# Shaping a minibinder against an FkbM methyltransferase domain

The target was a methyltransferase FkbM domain-containing protein from Thalassospira.

Target sequence: MTLKDLPDHHDMAHLKGALKFVKNWRTAIDGGAHRGIFTTVLCDRFDTVHAFEPTDLCQKIDPRAIVCQSALGALQGCCSMQSGAENTGQTHVTLGEGTEIARLDQFDIADVDFIKLDVEGYEWFALLGAMRTILRDRPVVMIEENGLCQRYGVAPFAANRLMEEWGARCVARYNKDYVFAWA

Starting sequence of the 63-residue minibinder: MRRITIRLSEDDGLSFLPPSLLEAVKFLLEFAEEVDDEEEREEKLEAVKDIIEEWRRWRRERR

Predicted structure:
């Protein structure tokens, strides 16, 4: 396996492009941090970094980050979202799936200037759980939209429409990564 | 379930919410109300209420 076989090589350029819109460097949120490759870049730039990764991969994340072994979502608890009823495709939340879900807003994190969301289609739910933080601090928000949200009964671009409705504007696009900022 | 969804969207006074947030609130309300455990259902309904109240706070603070 070579570096060119890793998706992170191209995604790092996307993160660096998004960071050009950041005006203050206080707190960053890495939602869906995975192994923490992007978390380390954020830790080099921001005073404080919070990283959210529900799997044991969170153990590999840069120790400068404040790490939470949870997925970001809209409704706290231990559940997963699934597409659902046999005749409608409605999403069902099932308890006991082993994934801990937290709302970003429950942590009362202050002074947030950047949020990266790459949560495998869960971005809409993550935004809903971060609504107070986002509306209060108006961070730059980087969202991946790759259609995986449809597994949960969420239309493509629903997360992007929430950001626009809240008053943010898409200022850049890097393939499937969309960058939102405020006037 | 269909009846519950229609009643909430027509009678609950949520029309002040903008369209995308209204869609999200309706989606989450349907999920929360189908949770069998009463305590868990109430916790999830409270989370939806927090989302609604944050929009009210946001609108109130704009100038």

The site on the target was a largely hydrophobic surface formed by Leu75, Trp124, Phe125, Leu128, Met131, Leu135, Leu162 and Trp166, bordered by polar residues including Gln76, Arg103, Arg132, Arg138 and Glu165. The binder laid two helices across it. All structures and binding outcomes here are computed predictions, with no experimental measurement behind them.

Each trial made one or more replacements in the template, meaning the best design so far, and was compared with it. The starting design was the first template.

## The first helix and the hydrophobic surface

Trial 1, L21I/L28V/E54D, was predicted to diminish binding sharply. In the template, binder Leu21 lay against target Met131 and Leu162, binder Leu28 against target Ala74, Leu75 and Phe125, and binder Glu54 against target Met131 and Arg132. The variant could not be placed reliably on the target. Isoleucine and valine branch close to the backbone and may have fitted poorly where leucine had reached outward, but no single replacement could be blamed.

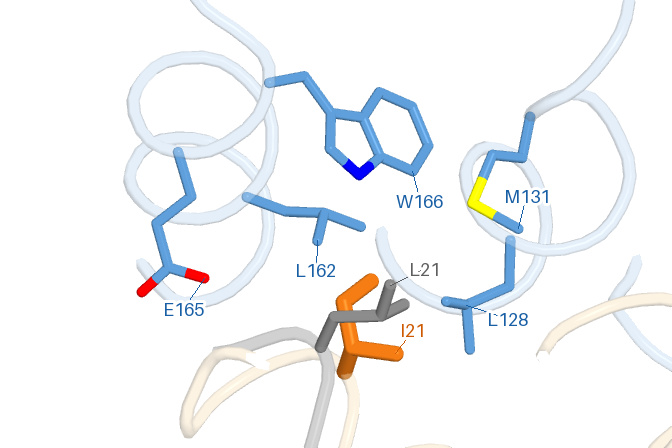
L21I beside target Met131, Leu162 and Glu165, with the old side chain in gray, the new one in orange and target residues in blue. Dashes in these pictures mark polar contacts in a single prediction; only those that persist from model to model count as bonds in the text.

Trial 2, P18G/F31I/E61A, left predicted binding essentially unchanged, and the template stayed. Binder Gly18 only grazed target Glu165, on which the proline had rested. At binder position 31, isoleucine met target Leu75 where phenylalanine had met Met81, while position 61 had no lasting contact either way. Elsewhere, binder Trp58 lost target Arg138, but binder Phe27, Ile51 and Trp55 picked up target Gly153, Met131 and Leu135, respectively. Gains and losses may have balanced.

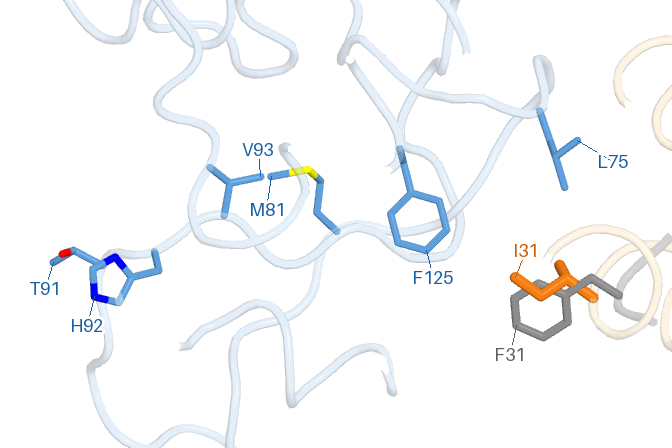
F31I with target Leu75, Met81 and Phe125.

A large drop in predicted binding followed L28M/E40K in trial 3. No dependable binding arrangement emerged. Methionine is hydrophobic but more flexible than leucine, and may have filled the space by target Leu75 and Phe125 less well. Binder Glu40 had no persistent target contact, although reversing its charge could have affected the binder itself.

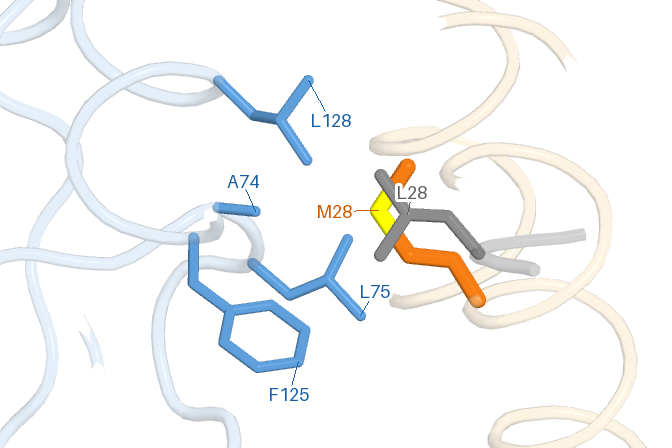
L28M among target Ala74, Leu75, Phe125 and Leu128.

In trial 4, F27I/L28A was also predicted to diminish binding greatly. Binder Phe27 had leaned on target Thr91, Trp124 and Phe125, right beside the patch covered by binder Leu28. Shrinking both neighbors probably removed much of the helix's hydrophobic contact, and the modelled complex was too uncertain to show new contacts.

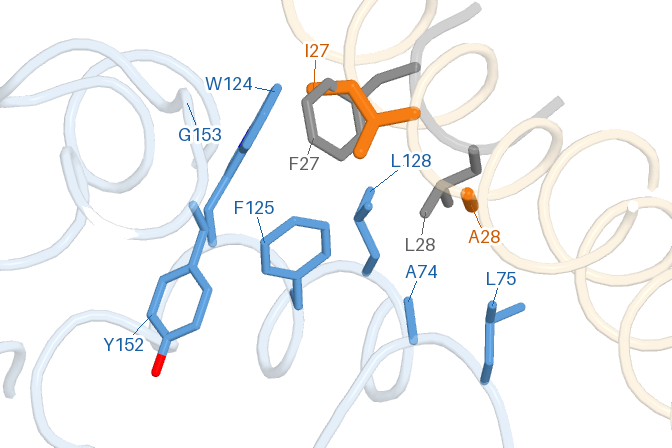
F27I/L28A facing target Leu75, Trp124 and Phe125.

## Contacts spread across both helices

Trial 5 introduced S20R/I51H, and predicted binding fell steeply. Binder Ser20 had sat against target Leu162 and Glu165, with a backbone hydrogen bond to the latter, while binder Ile51 had brushed target Leu128 and Met131. Arginine might have paired with Glu165, but it also brought a positive charge near target Arg161, and histidine put a polar ring beside hydrophobic residues. With no trustworthy placement, these remained only possible causes.

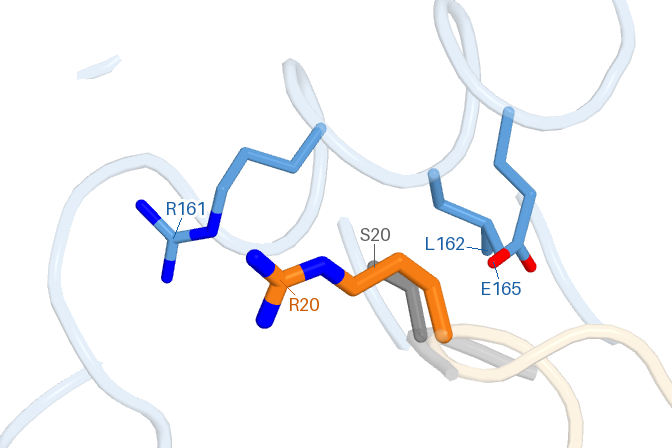
S20R near target Arg161, Leu162 and Glu165.

L21Y/K44F, in trial 6, was predicted to diminish binding severely. The binder's position again became uncertain. Tyrosine may have been too bulky for the place binder Leu21 occupied by target Met131 and Leu162. Binder Lys44 had lain along target Leu75 and hydrogen-bonded to the backbone of Gln76, a bond that a phenylalanine side chain cannot make.

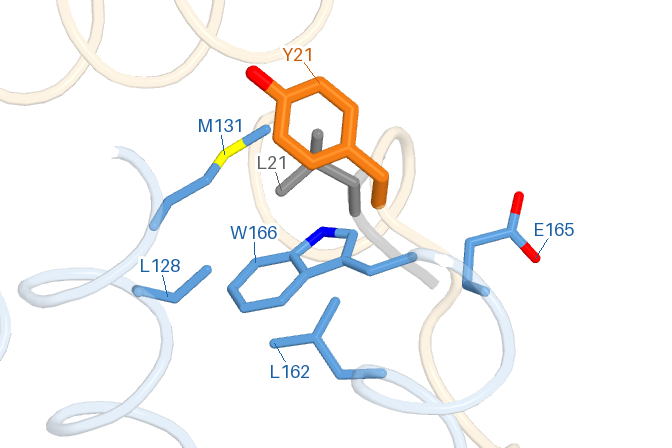
L21Y with target Leu128, Met131, Leu162 and Trp166.

For trial 7, F27V/L28V/K44R, the prediction was much diminished binding. There was no credible complex to inspect. Arginine preserved the charge of binder Lys44, whereas the valines shortened the side chains facing target Leu75, Trp124 and Phe125, and valine is also a poor helix former. Every variant that altered binder Leu28 had now fared badly, though always alongside other replacements.

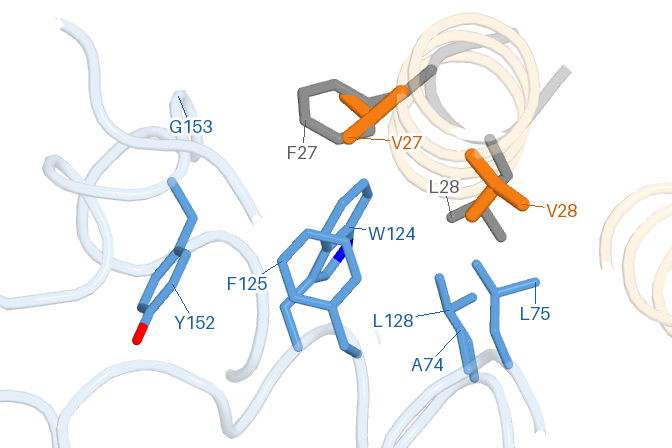
F27V/L28V opposite target Leu75, Trp124 and Phe125.

Trial 8 made the single replacement E40P, which was predicted to diminish binding drastically. Binder Glu40 had no lasting hold on the target, so lost contacts did not explain why the variant lacked a reliable placement. Proline has no backbone amide hydrogen and restricts backbone geometry, so it may have distorted the second helix near its start.

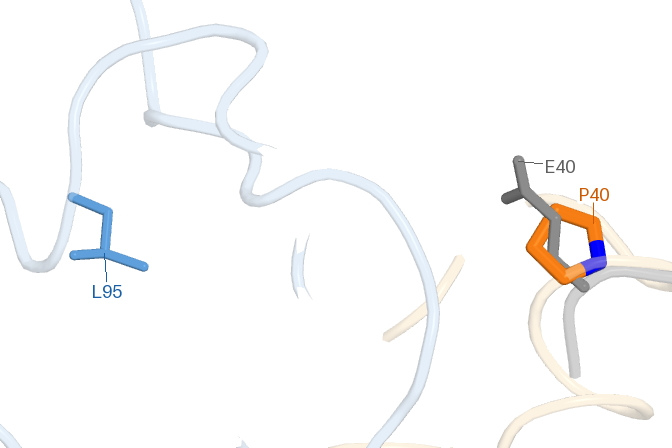
E40P shown with target Leu95.

Predicted binding dropped heavily with L21E/R57L/W58M in trial 9. Glutamate put a negative charge where binder Leu21 had met hydrophobic target side chains, close to the target's acidic Glu165. Methionine removed the ring that binder Trp58 had laid against target Leu135 and Arg138, while binder Arg57 had no steady partner. The charge was a plausible cause, but the complex was too uncertain to confirm it.

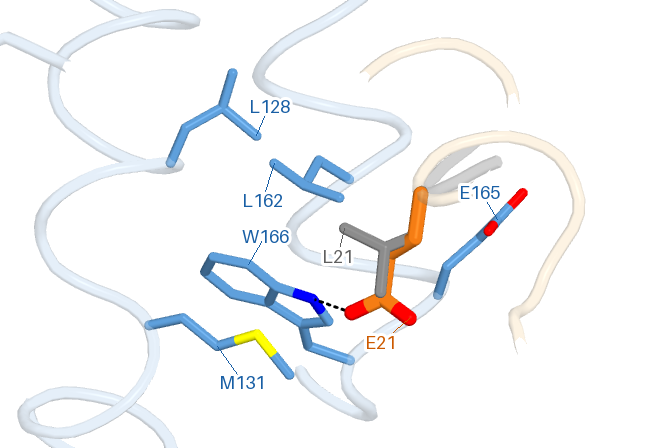
L21E beside target Met131, Leu162 and Glu165.

## The ends of the first helix

Trial 10, P18L/F31Y, was predicted to diminish binding substantially. Binder Leu18 still touched target Glu165 and binder Tyr31 still touched target Met81, as their predecessors had, and binder Phe27 gained target Gly153. However, binder Leu21 lost both target Leu162 and its backbone hydrogen bond to Glu165, and binder Leu28 lost target Ala74. Larger residues at the two ends may have shifted the helix, loosening contacts between them.

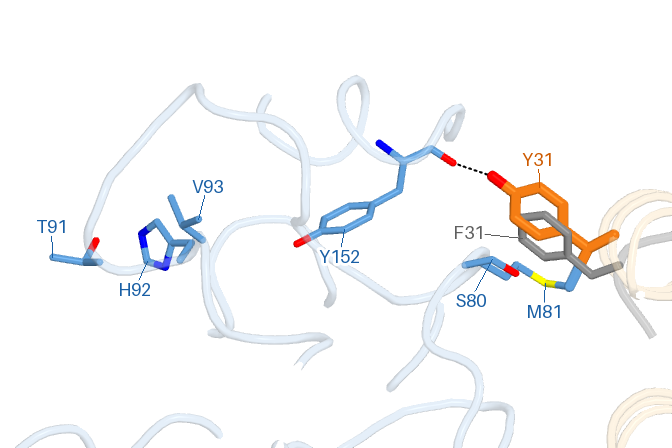
F31Y with target Met81, Thr91, His92 and Val93.

With P19W alone, trial 11 gave a steep decline in predicted binding. Binder Pro19 had only skimmed target Glu165, so its contacts offered little explanation for the loss of a well-defined complex. Proline often suits the first turn of a helix, and tryptophan may have unsettled that turn or crowded the target.

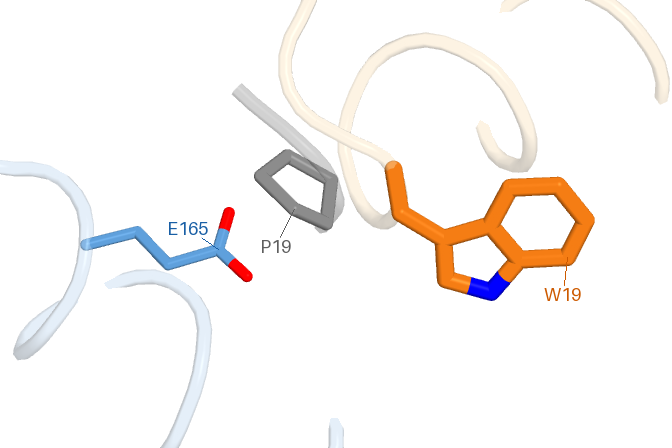
P19W next to target Glu165.

## The polar border

W58Y, in trial 12, was predicted to boost binding and became the template. Binder Trp58 had rested against target Leu135 and Arg138. Tyrosine kept the Leu135 contact and formed hydrogen bonds to target Arg138 and the backbone of Trp166. An aromatic ring tipped with a hydroxyl seemed well suited to this boundary between hydrophobic and polar surface. The gain came even though binder Phe31 lost touch with target Met81.

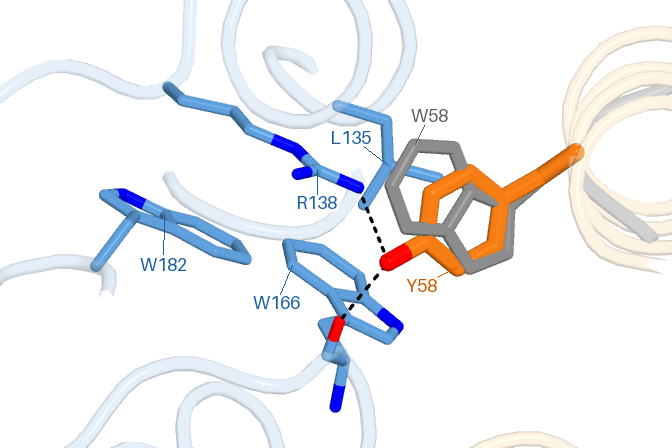
W58Y among target Leu135, Arg138, Trp166 and Trp182.

Trial 13 added F27R/E54D for a further predicted boost in binding, and both replacements joined the template. Binder Phe27 had been touching target Trp124 and Phe125. Arginine kept Trp124 and reached the backbone of target Tyr152 and Gly153 with hydrogen bonds. Binder Asp54 gave up the glutamate's contact with target Met131 but formed a salt bridge with Arg132, despite lying near the like-charged target Asp105. Binder Ile51 and Trp55 gained target Met131 and Leu135, respectively, while binder Leu21 lost target Leu162.

Either new polar interaction could have contributed. The result also suggested that E54D was not the main problem in trial 1.

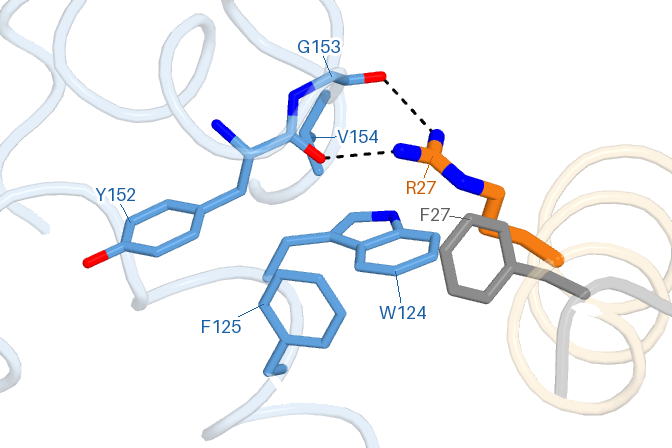
F27R with target Trp124, Phe125, Tyr152 and Gly153.

In trial 14, A24N/D36N/Y58Q was predicted to diminish binding by a wide margin. The variant found no convincing position on the target. Binder Ala24 had nestled against target Trp124 and Leu128, where a larger, polar asparagine probably fitted badly. Glutamine also removed the ring of binder Tyr58 from target Leu135, while binder Asp36, in a loop, had no regular target contact.

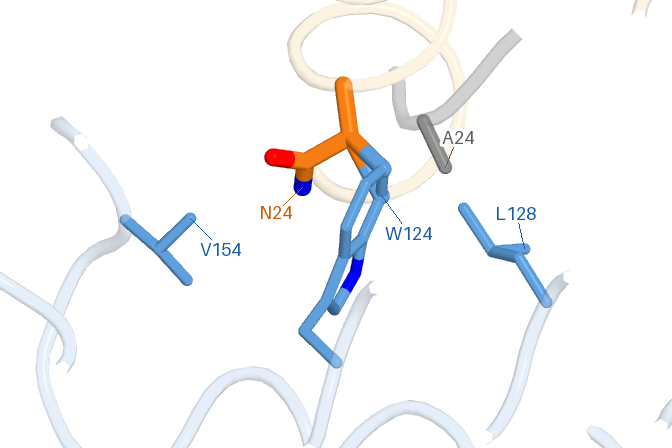
A24N facing target Trp124, Leu128 and Val154.

Trial 15, S20L/A47T/D50T, was predicted to boost binding, and the template took on all three replacements. Binder Ser20 had been hydrogen-bonding to target Glu165 through both side chain and backbone. Leucine kept the backbone bond and packed against target Arg161, Leu162 and Glu165. Binder Thr47 retained the alanine's contacts with target Leu75 and Arg103 and added a hydrogen bond to Gln76.

Binder Thr50 gave up the aspartate's salt bridge to target Arg103, only brushing that residue and Arg132, and binder Ile51 lost target Leu128. The new packing and hydrogen bond may have outweighed these losses, but the individual contributions were not separated.

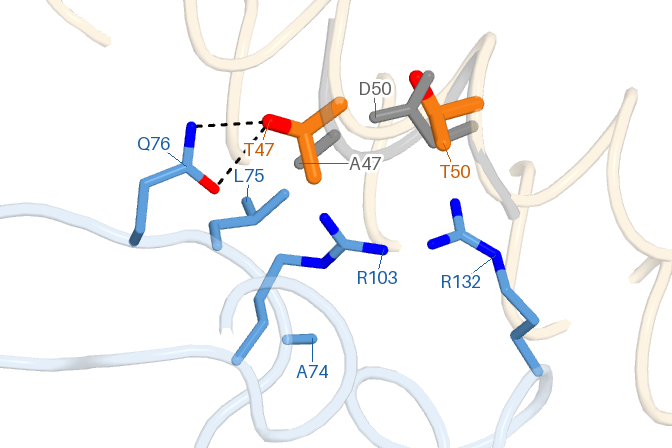
A47T/D50T near target Leu75, Gln76, Arg103 and Arg132.

## The patch around target Met131

Trial 16 tested L21Y by itself, and it was predicted to diminish binding strongly. Binder Leu21 had touched target Met131 and made a backbone hydrogen bond to Glu165. Tyrosine reached target Leu128, Met131 and Leu162, but that bond disappeared. Binder Leu20 also lost its hold on Glu165 and moved toward target Trp124 and Ala158. Binder Tyr58 gained target Met131, while binder Trp55 lost target Leu135. The larger ring apparently pried the start of the helix away from Glu165, which could also help explain trial 6.

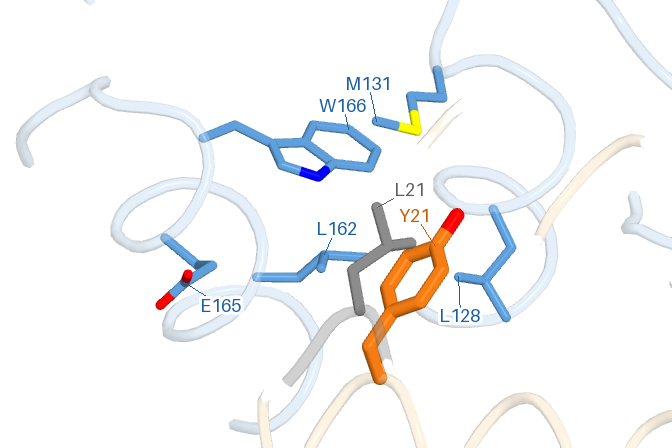
L21Y among target Leu128, Met131, Leu162, Glu165 and Trp166.

Predicted binding held about level with W55F in trial 17, so the template kept its tryptophan. Binder Trp55 had covered target Met131, Leu135 and Trp166, and phenylalanine retained all but Trp166. The smaller ring seemed to supply most of the packing that mattered there.

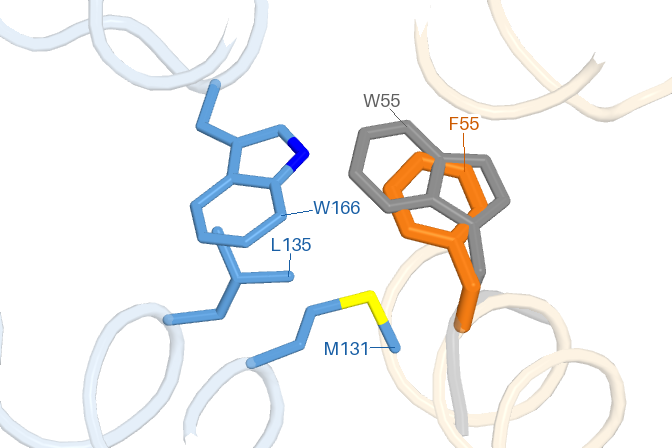
W55F beside target Met131, Leu135 and Trp166.

## What this target wants from a binder

The best design carried S20L/F27R/A47T/D50T/E54D/W58Y. It was predicted to bind far better than the starting design, and its interface was modelled with confidence.

Final sequence: MRRITIRLSEDDGLSFLPPLLLEAVKRLLEFAEEVDDEEEREEKLETVKTIIEDWRRYRRERR

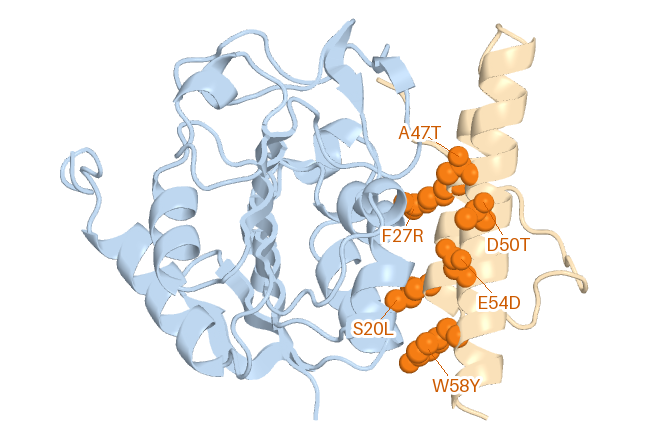
The whole final complex, with the target in pale blue, the binder in pale orange and side chains that differ from the start as orange spheres.

The predictions favored a closely fitted hydrophobic center. On the binder, that meant Leu21 against target Met131, a small Ala24 against target Trp124 and Leu128, and Leu28 against target Ala74, Leu75 and Phe125. Binder Ile51 and an aromatic ring at position 55 also covered target Met131. Binder Leu20 extended the packing to target Leu162, and the backbone at binder positions 20 and 21 held target Glu165.

At the border, the predictions favored side chains that combine packing with a polar interaction. Binder Tyr58 paired with target Arg138, binder Asp54 with target Arg132, and binder Lys44 and Thr47 with target Gln76, which binder Glu43 also reached. Binder Arg27 lay on target Trp124, although its hydrogen bonds to the target backbone did not persist in the final model. Of the retained replacements, only W58Y was tested alone.

The predictions most clearly disfavored tyrosine at binder position 21, tryptophan in place of Pro19 and proline at position 40. With less certainty, because other replacements accompanied them, they also argued against altering binder Leu28 or putting polar side chains at binder positions 21, 24 and 51.